Reading the interface between a nanobody and a VRR-NUC domain

The starting design is a nanobody set against a mostly helical surface of a VRR-NUC domain-containing protein from Thermaceae.

Target sequence: MPGAMDIHSFRRRLAEAMSEAEIQQGIVRYLRATGWVVLEIKGNARRGGTVFQTKGIPDLYAVRKGRSLWLEVKRPGQRPRPEQEALHERLRQEGCEVHVIDGVEALERLL

Starting nanobody: DVQLQASGGGSVQAGGSLRLSCVASQNISGIPLLGWYRQVPGSQRERVALIFQGSNNYAGSVEGRFTISRDNAKNSIYLQMNNLKPEDSAVYYCRALTFYDYWGQGTQVTVSS

Here is the predicted structure of the unmutated complex.
Amino acid sequence: MPGAMDIHSFRRRLAEAMSEAEIQQGIVRYLRATGWVVLEIKGNARRGGTVFQTKGIPDLYAVRKGRSLWLEVKRPGQRPRPEQEALHERLRQEGCEVHVIDGVEALERLL
Amino acid sequence: DVQLQASGGGSVQAGGSLRLSCVASQNISGIPLLGWYRQVPGSQRERVALIFQGSNNYAGSVEGRFTISRDNAKNSIYLQMNNLKPEDSAVYYCRALTFYDYWGQGTQVTVSS
Repeated sequence: MPGAMDIHSFRRRLAEAMSEAEIQQGIVRYLRATGWVVLEIKGNARRGGTVFQTKGIPDLYAVRKGRSLWLEVKRPGQRPRPEQEALHERLRQEGCEVHVIDGVEALERLL
Repeated sequence: DVQLQASGGGSVQAGGSLRLSCVASQNISGIPLLGWYRQVPGSQRERVALIFQGSNNYAGSVEGRFTISRDNAKNSIYLQMNNLKPEDSAVYYCRALTFYDYWGQGTQVTVSS
């Protein structure tokens, strides 16, 4: 049996285990179970199929007891796209909490 | 090396329940992926239920019927399977992914109609 895999291979195997959508569902379930109001920011289906929204909006907005979080969900080892990073930075400059997370454990470190 | 020992399989009629156990030979705290996969002959191994980075996640075909859990003190993970259907028949494998990818030996679940 070969030795321990390197960090890149480990992250790839971890990312292969779950889709981003599945990771997001787990995060949403956790937040709602712990009392957060969660808004999923995805291309809303409208009659006619057209979606209009600002490029780079984080995946989730969560609110509880006066605290609000913008949450970008990524598979392990993945980073936000440049347009996402630009909007995240602008939101942070305005005083918002914006975080990139790949699971509930990363989220728990914020709370 | 971590050894994973799966158990709890068996034969049951449709609508029945089984509880699978997987005991690890060492501490499972902090392992980012723990869970259960299943395989029928001739098919690829498929995800059933994972504890992935602290959250429980289920394949759509088992959601609402299966519950994954763990007991860190006993180095064990469990799969409670309720309302079993013939299509749930498979060999069930537990998995622990660290810098090594560990798999249990499997336990057969057979659901008769």

Numbering runs sequentially along each chain, without an antibody scheme. Every structure and binding outcome here is a computational prediction, not a measurement.

The nanobody's CDR1 and CDR3 loops rest around target Phe10 and Leu14, with CDR3 also following the target's N-terminal segment. CDR2 covers target Met18 and reaches toward Val104 and Glu105. Nanobody Arg47 and Asp101 form salt bridges with target Glu22 and Arg13, respectively. Each variant mutates the current lead, initially this design, and is compared with it.

What happens on changing leucine 50 to phenylalanine and glutamine 53 to serine? In CDR2, Leu50 lies against target Met18, while Gln53 hydrogen-bonds to target Asp102, Val104 and Glu105.

Result: The pair is predicted to impair binding severely, leaving no reliable pose. Crowding at 50 or lost reach at 53 could be responsible.

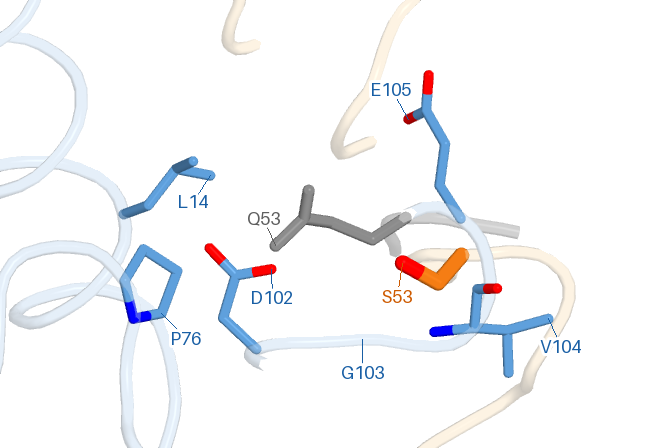
Glutamine 53 to serine near target Asp102, Val104 and Glu105, with the old side chain gray, the new orange and target residues blue. Here and below, any dashes link polar atoms that lie close in one sampled model; the text goes by what most predictions agree on, which may be fewer bonds.

How about phenylalanine 52 to tyrosine with threonine 98 to alanine? Phe52 sits among target Leu14, Ala17, Met18, Ile23 and Pro76. Thr98, in CDR3, only grazes target Met5 and Phe10.

Result: This variant is predicted to improve binding and becomes the current lead. Tyr52 keeps most of the packing and adds a hydrogen bond to the target's Asp102 backbone, while Ala98 remains peripheral. The hydroxyl is a plausible cause, though neither mutation is tested alone.

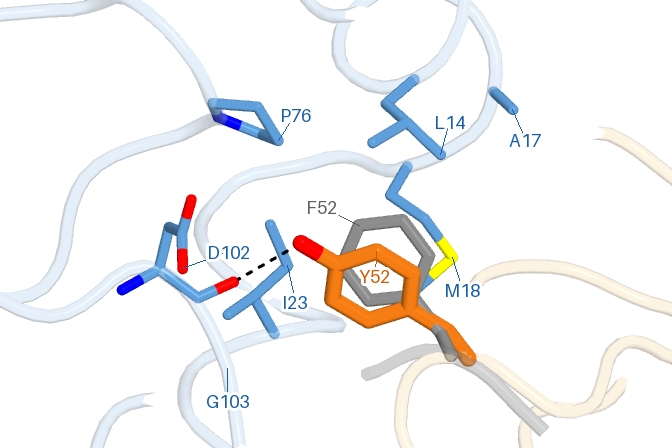
Phenylalanine 52 to tyrosine among target Leu14, Met18, Ile23 and Asp102.

What follows from phenylalanine 99 to glycine and tyrosine 100 to glycine? Phe99 contacts target Met5, Ile7 and Phe10, with a backbone hydrogen bond to Met5. Tyr100 lies along target Pro2, Gly3 and Ala4.

Result: The change is computed to be highly unfavorable, and no convincing complex emerges. Adjacent glycines may make CDR3 too flexible.

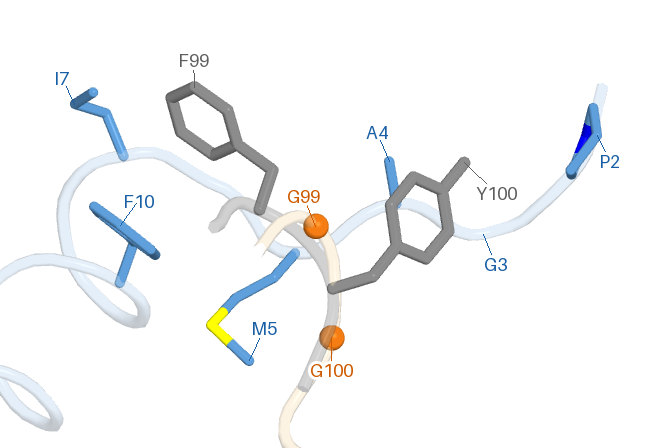
Phenylalanine 99 to glycine and tyrosine 100 to glycine beside target Gly3, Ala4, Met5 and Phe10.

What about proline 32 to phenylalanine and aspartate 101 to glutamate? Pro32, in CDR1, touches target Phe10 and Leu14, and Asp101 pairs with target Arg13.

Result: Together they are predicted to diminish binding sharply, with no dependable pose. Glutamate preserves the charge, so its extra length, or the replacement of a compact, rigid proline, may be the difficulty.

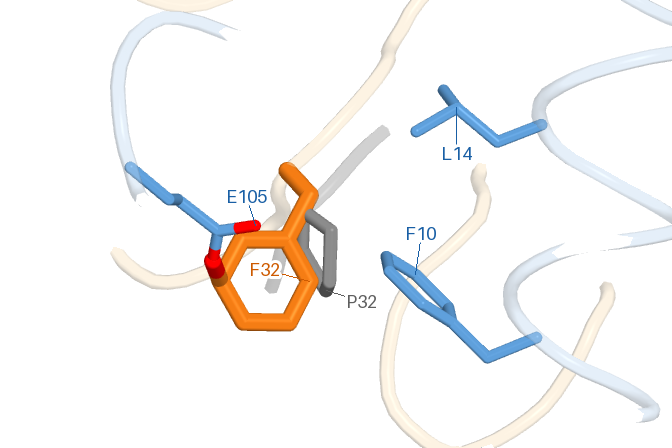
Proline 32 to phenylalanine near target Phe10, Leu14 and Glu105.

What does asparagine 57 to phenylalanine do alone? Asn57, in CDR2, touches target Met18 and hydrogen-bonds to the backbone of target Glu22.

Result: The mutation is predicted to boost binding and is carried forward. Phe57 lies against target Met18, Glu22 and Gln25, while Tyr52 shifts its hydrogen bonding to the target's Val104 backbone and Glu105. Covering methionine and the carbon-rich parts of polar side chains probably outweighs asparagine's lost bond.

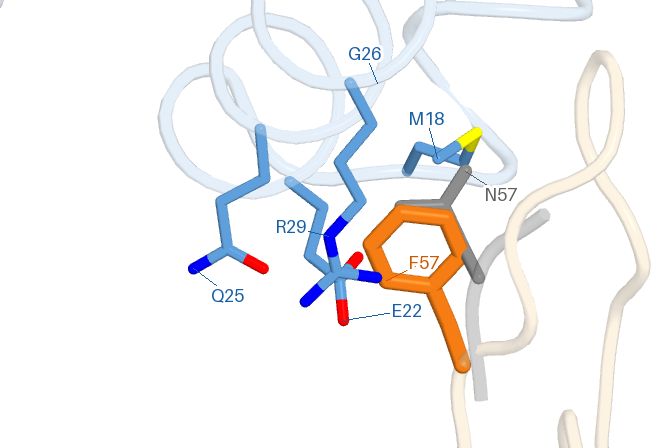
Asparagine 57 to phenylalanine beside target Met18, Glu22 and Gln25.

And leucine 50 to phenylalanine by itself? Leu50 now contacts target Ala17 and Met18.

Result: Computed to be strongly unfavorable, this variant has no reliable pose. The same mutation appeared in the first variant, and here it is sufficient for a large loss. The space probably suits a branched aliphatic chain better than a ring.

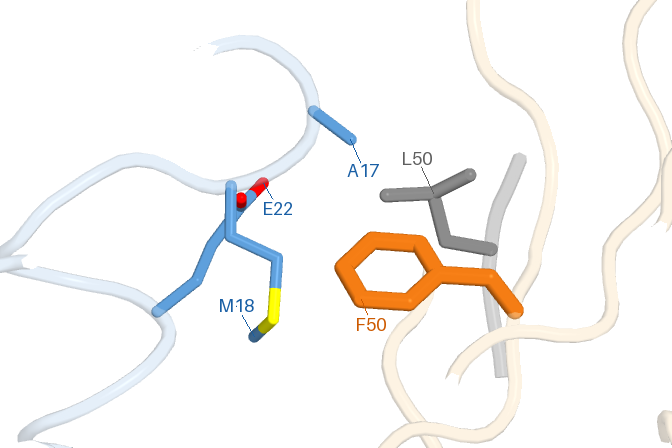
Leucine 50 to phenylalanine near target Ala17, Met18 and Glu22.

Where do phenylalanine 57 to tyrosine and tyrosine 100 to threonine lead? Phe57 covers target Met18, Glu22 and Gln25. Tyr100 rests on target Gly3 and Ala4, hydrogen-bonding to the latter's backbone.

Result: The variant is predicted to impair binding greatly. Tyr57 trades target Gln25 for Gly26, Thr100 only skims the target, and Tyr52 loses its hydrogen bonds to target Val104 and Glu105. The added hydroxyl may displace CDR2, although the two mutations cannot be separated.

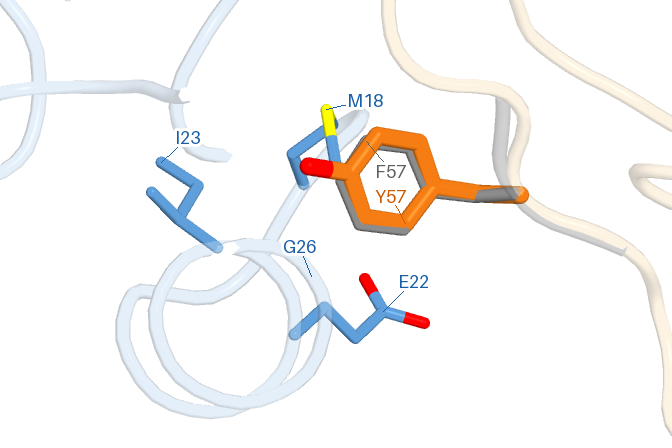
Phenylalanine 57 to tyrosine near target Met18, Glu22 and Gly26, with the earlier binder overlaid on the new pose.

What comes of proline 32 to threonine and asparagine 56 to aspartate? Pro32 rests on target Phe10, and Asn56, in CDR2, brushes target Arg29.

Result: These mutations are predicted to diminish binding substantially. Thr32 still meets Phe10, and the Asp56 backbone hydrogen-bonds to Arg29, but nanobody Gln53 loses its bond to target Glu105. Such modest contact changes do not explain so large a drop.

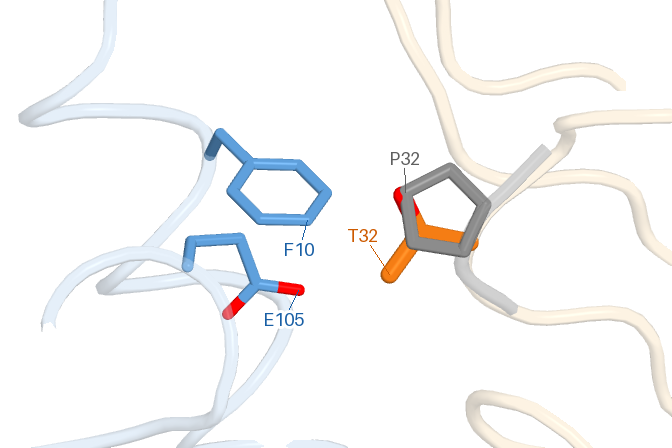
Proline 32 to threonine beside target Phe10 and Glu105.

How does the design respond to glutamine 53 to glutamate and alanine 98 to threonine? Gln53 touches target Val104 and hydrogen-bonds to Glu105, while Ala98 is barely in reach of target Met5 and Phe10.

Result: The combination is computed to be very unfavorable. Thr98 stays marginal. Glu53 bonds to the target backbone at Val104 and Glu105 but brings negative charge close to Glu105, and Tyr52 loses its bonds to both. Repulsion is a likely contributor.

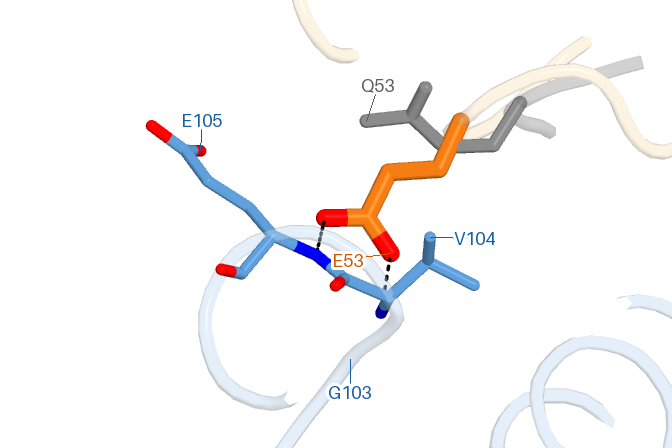
Glutamine 53 to glutamate near target Gly103, Val104 and Glu105.

What if we change phenylalanine 57 to valine and aspartate 101 to valine? Phe57 spans target Met18, Glu22 and Gln25, and Asp101 holds its salt bridge with target Arg13.

Result: The pair is predicted to impair binding heavily, and no credible pose remains. Valine offers neither the ring's breadth nor the acid's charge, and either loss could matter.

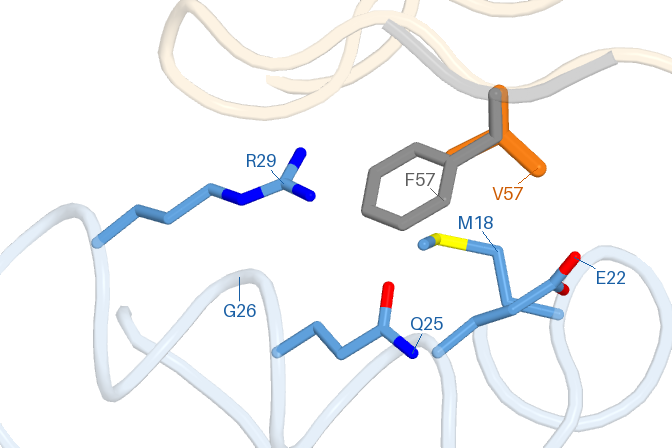
Phenylalanine 57 to valine near target Met18, Glu22 and Gln25, with the variant overlaid on the earlier pose.

What should we expect from leucine 33 to tyrosine and tyrosine 52 to phenylalanine? Leu33, in CDR1, touches target Met18. Tyr52 packs against target Leu14 and Met18 and hydrogen-bonds to Val104 and Glu105.

Result: With no trustworthy pose, the variant is predicted to diminish binding drastically. The starting design docks with Phe52, so crowding by Tyr33 is a reasonable suspect, perhaps compounded by the missing hydroxyl at 52.

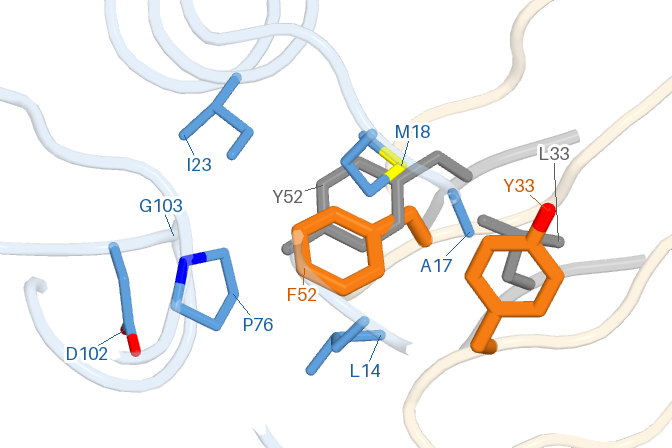
Tyrosine 52 to phenylalanine and leucine 33 to tyrosine around target Leu14, Ala17 and Met18.

How do leucine 97 to tyrosine and phenylalanine 99 to methionine fare? In CDR3, Leu97 lies against target Phe10 and Arg13, and Phe99 bonds backbone to backbone with target Met5.

Result: They are computed to be deeply unfavorable, yielding no well-defined complex. Methionine can offer the same backbone bond, so the bulk of Tyr97 against the target helix seems the likelier cause.

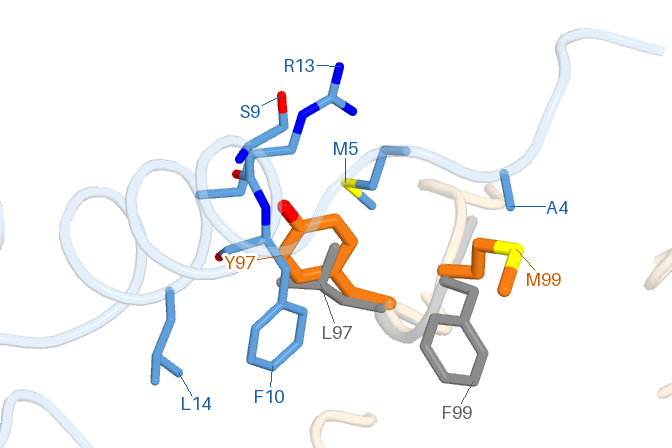
Leucine 97 to tyrosine and phenylalanine 99 to methionine near target Met5, Phe10 and Arg13, overlaid on the earlier pose.

What is the effect of leucine 33 to alanine alone? Leu33's listed partner on the target is Met18.

Result: This mutation is predicted to impair binding severely, and the pose becomes unreliable. Leu33's direct contacts come and go between designs, so its main job may be to support the neighboring loops.

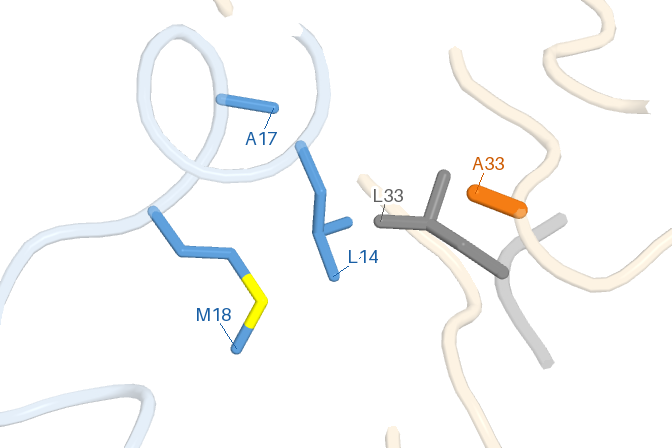
Leucine 33 to alanine near target Leu14, Ala17 and Met18.

What happens with glycine 54 to tyrosine and tyrosine 100 to glycine? Gly54, in CDR2, has no lasting target contact, while Tyr100 lies on target Gly3 and Ala4 and bonds to the Ala4 backbone.

Result: The variant is predicted to improve binding and becomes the current lead. Tyr54 reaches target Tyr30 and Ala33, while Gly100 makes no steady contact. The new packing plausibly supplies the gain, and Tyr100 appears dispensable in this setting.

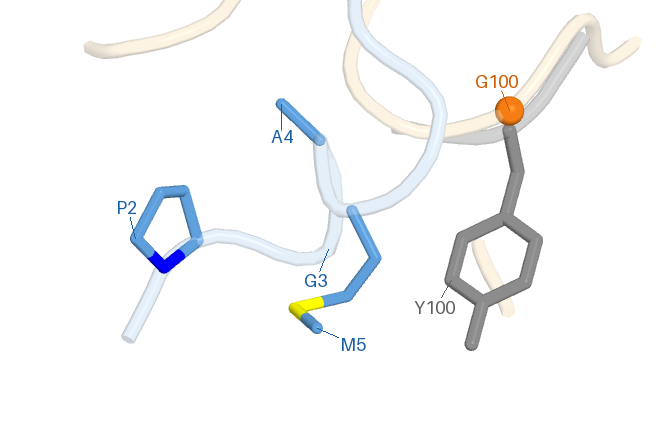
Tyrosine 100 to glycine beside target Pro2, Gly3, Ala4 and Met5.

How about proline 32 to tyrosine with phenylalanine 57 to lysine? Pro32 now touches target Phe10 and Glu105, and Phe57 still covers target Met18, Glu22 and Gln25.

Result: These are predicted to diminish binding greatly, with no dependable docking. Lysine could in principle pair with Glu22, but it gives up a flat hydrophobic face, and Tyr32 may distort CDR1.

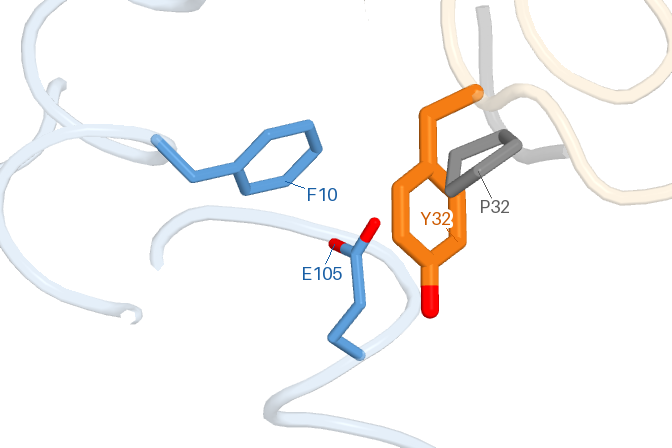
Proline 32 to tyrosine near target Phe10 and Glu105.

What follows from proline 32 to isoleucine and tyrosine 54 to alanine? Pro32 contacts target Phe10 and Glu105, and Tyr54 rests on target Tyr30 and Ala33.

Result: The change is computed to be markedly unfavorable. Ile32 keeps proline's partners, but Ala54 only brushes target Arg29, and Leu50 loses target Met18. This fits a useful role for the ring at 54, though losing proline may also cost.

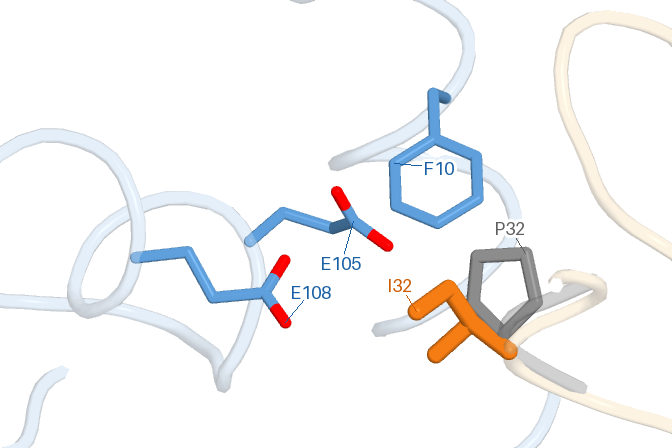
Proline 32 to isoleucine near target Phe10, Glu105 and Glu108.

What about glutamine 53 to tryptophan and phenylalanine 99 to glutamate? Gln53 touches target Tyr30 and Val104 and hydrogen-bonds to Glu105. Phe99 by now only grazes target Gly3 and Ala4.

Result: The pair is predicted to boost binding, and both mutations are kept. Trp53 retains glutamine's partners, and Glu99 restores the backbone bond to target Met5. The indole may cover more surface while still donating a hydrogen bond, but either mutation could contribute.

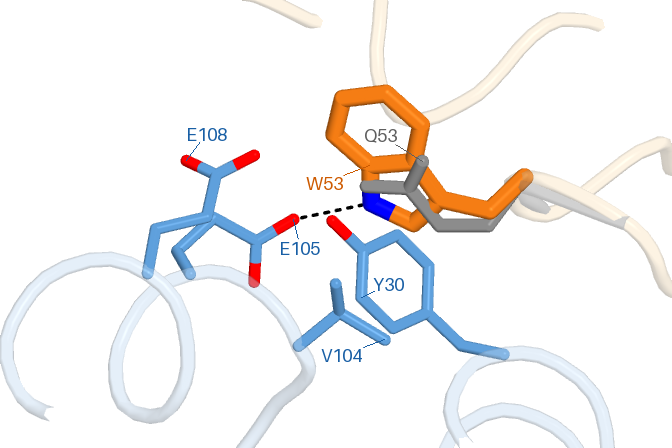
Glutamine 53 to tryptophan among target Tyr30, Val104 and Glu105.

Where do tryptophan 53 to glutamate and tyrosine 54 to glycine take the design? Both rings touch target Tyr30. Trp53 also meets target Val104 and Glu105, and Tyr54 meets Ala33.

Result: The variant is predicted to impair binding substantially. Gly54 has no stable partner, Glu53 again approaches the like charge of target Glu105, and Tyr52 loses target Gly26 and Val104. Repulsion and lost packing probably combine.

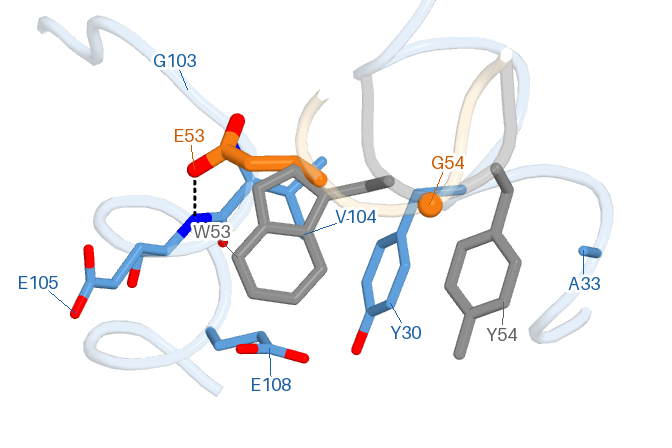
Tryptophan 53 to glutamate and tyrosine 54 to glycine near target Tyr30, Ala33, Val104 and Glu105.

What comes of leucine 50 to tyrosine and tyrosine 52 to arginine? Leu50 touches target Met18. Tyr52 sits among target Leu14, Met18 and Gly26 and hydrogen-bonds to Val104 and Glu105.

Result: Computed to be highly unfavorable, this pair gives no reliable pose. A ring at 50 again accompanies a large loss, and arginine's charge may suit the partly hydrophobic site at 52 poorly.

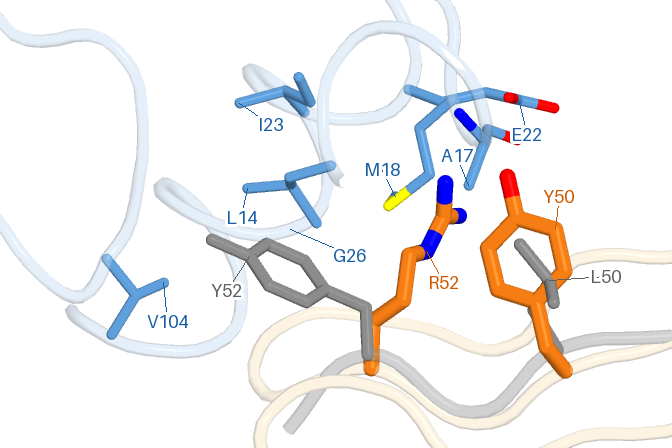
Tyrosine 52 to arginine and leucine 50 to tyrosine near target Leu14, Met18 and Val104, overlaid on the earlier pose.

The best design overall carries Tyr52, Trp53, Tyr54, Phe57, Ala98, Glu99 and Gly100. Its interface is modelled with confidence, and it is predicted to improve binding greatly over the start.

Final nanobody: DVQLQASGGGSVQAGGSLRLSCVASQNISGIPLLGWYRQVPGSQRERVALIYWYSNFYAGSVEGRFTISRDNAKNSIYLQMNNLKPEDSAVYYCRALAEGDYWGQGTQVTVSS

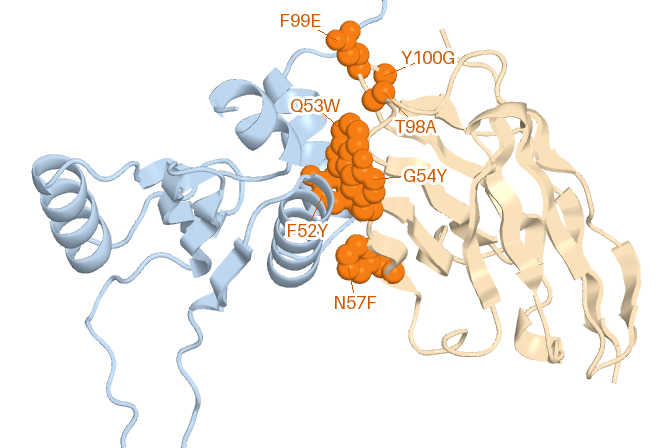
The whole final complex, with the target pale blue, the nanobody pale orange and side chains that differ from the start as orange spheres.

So what does this target want? The predictions favor an aromatic CDR2: tyrosine at 52 to pack on target Leu14 and Met18 and bond to Val104 and Glu105, tryptophan at 53 and tyrosine at 54 around target Tyr30, and phenylalanine at 57 across target Met18, Glu22 and Gln25. Only the gain at 57 is isolated by a single mutation.

They also favor keeping leucines at 33 and 50 and, on evidence from paired mutations, Pro32 and Leu97 against target Phe10 and Asp101 opposite target Arg13. Nanobody Arg47, never varied, still pairs with target Glu22. Positions 99 and 100 can do without their rings, though not apparently by both becoming glycine. The predictions argue against aromatic bulk at 50, shrinking 33, and placing an acid at 53 beside the target's Glu105.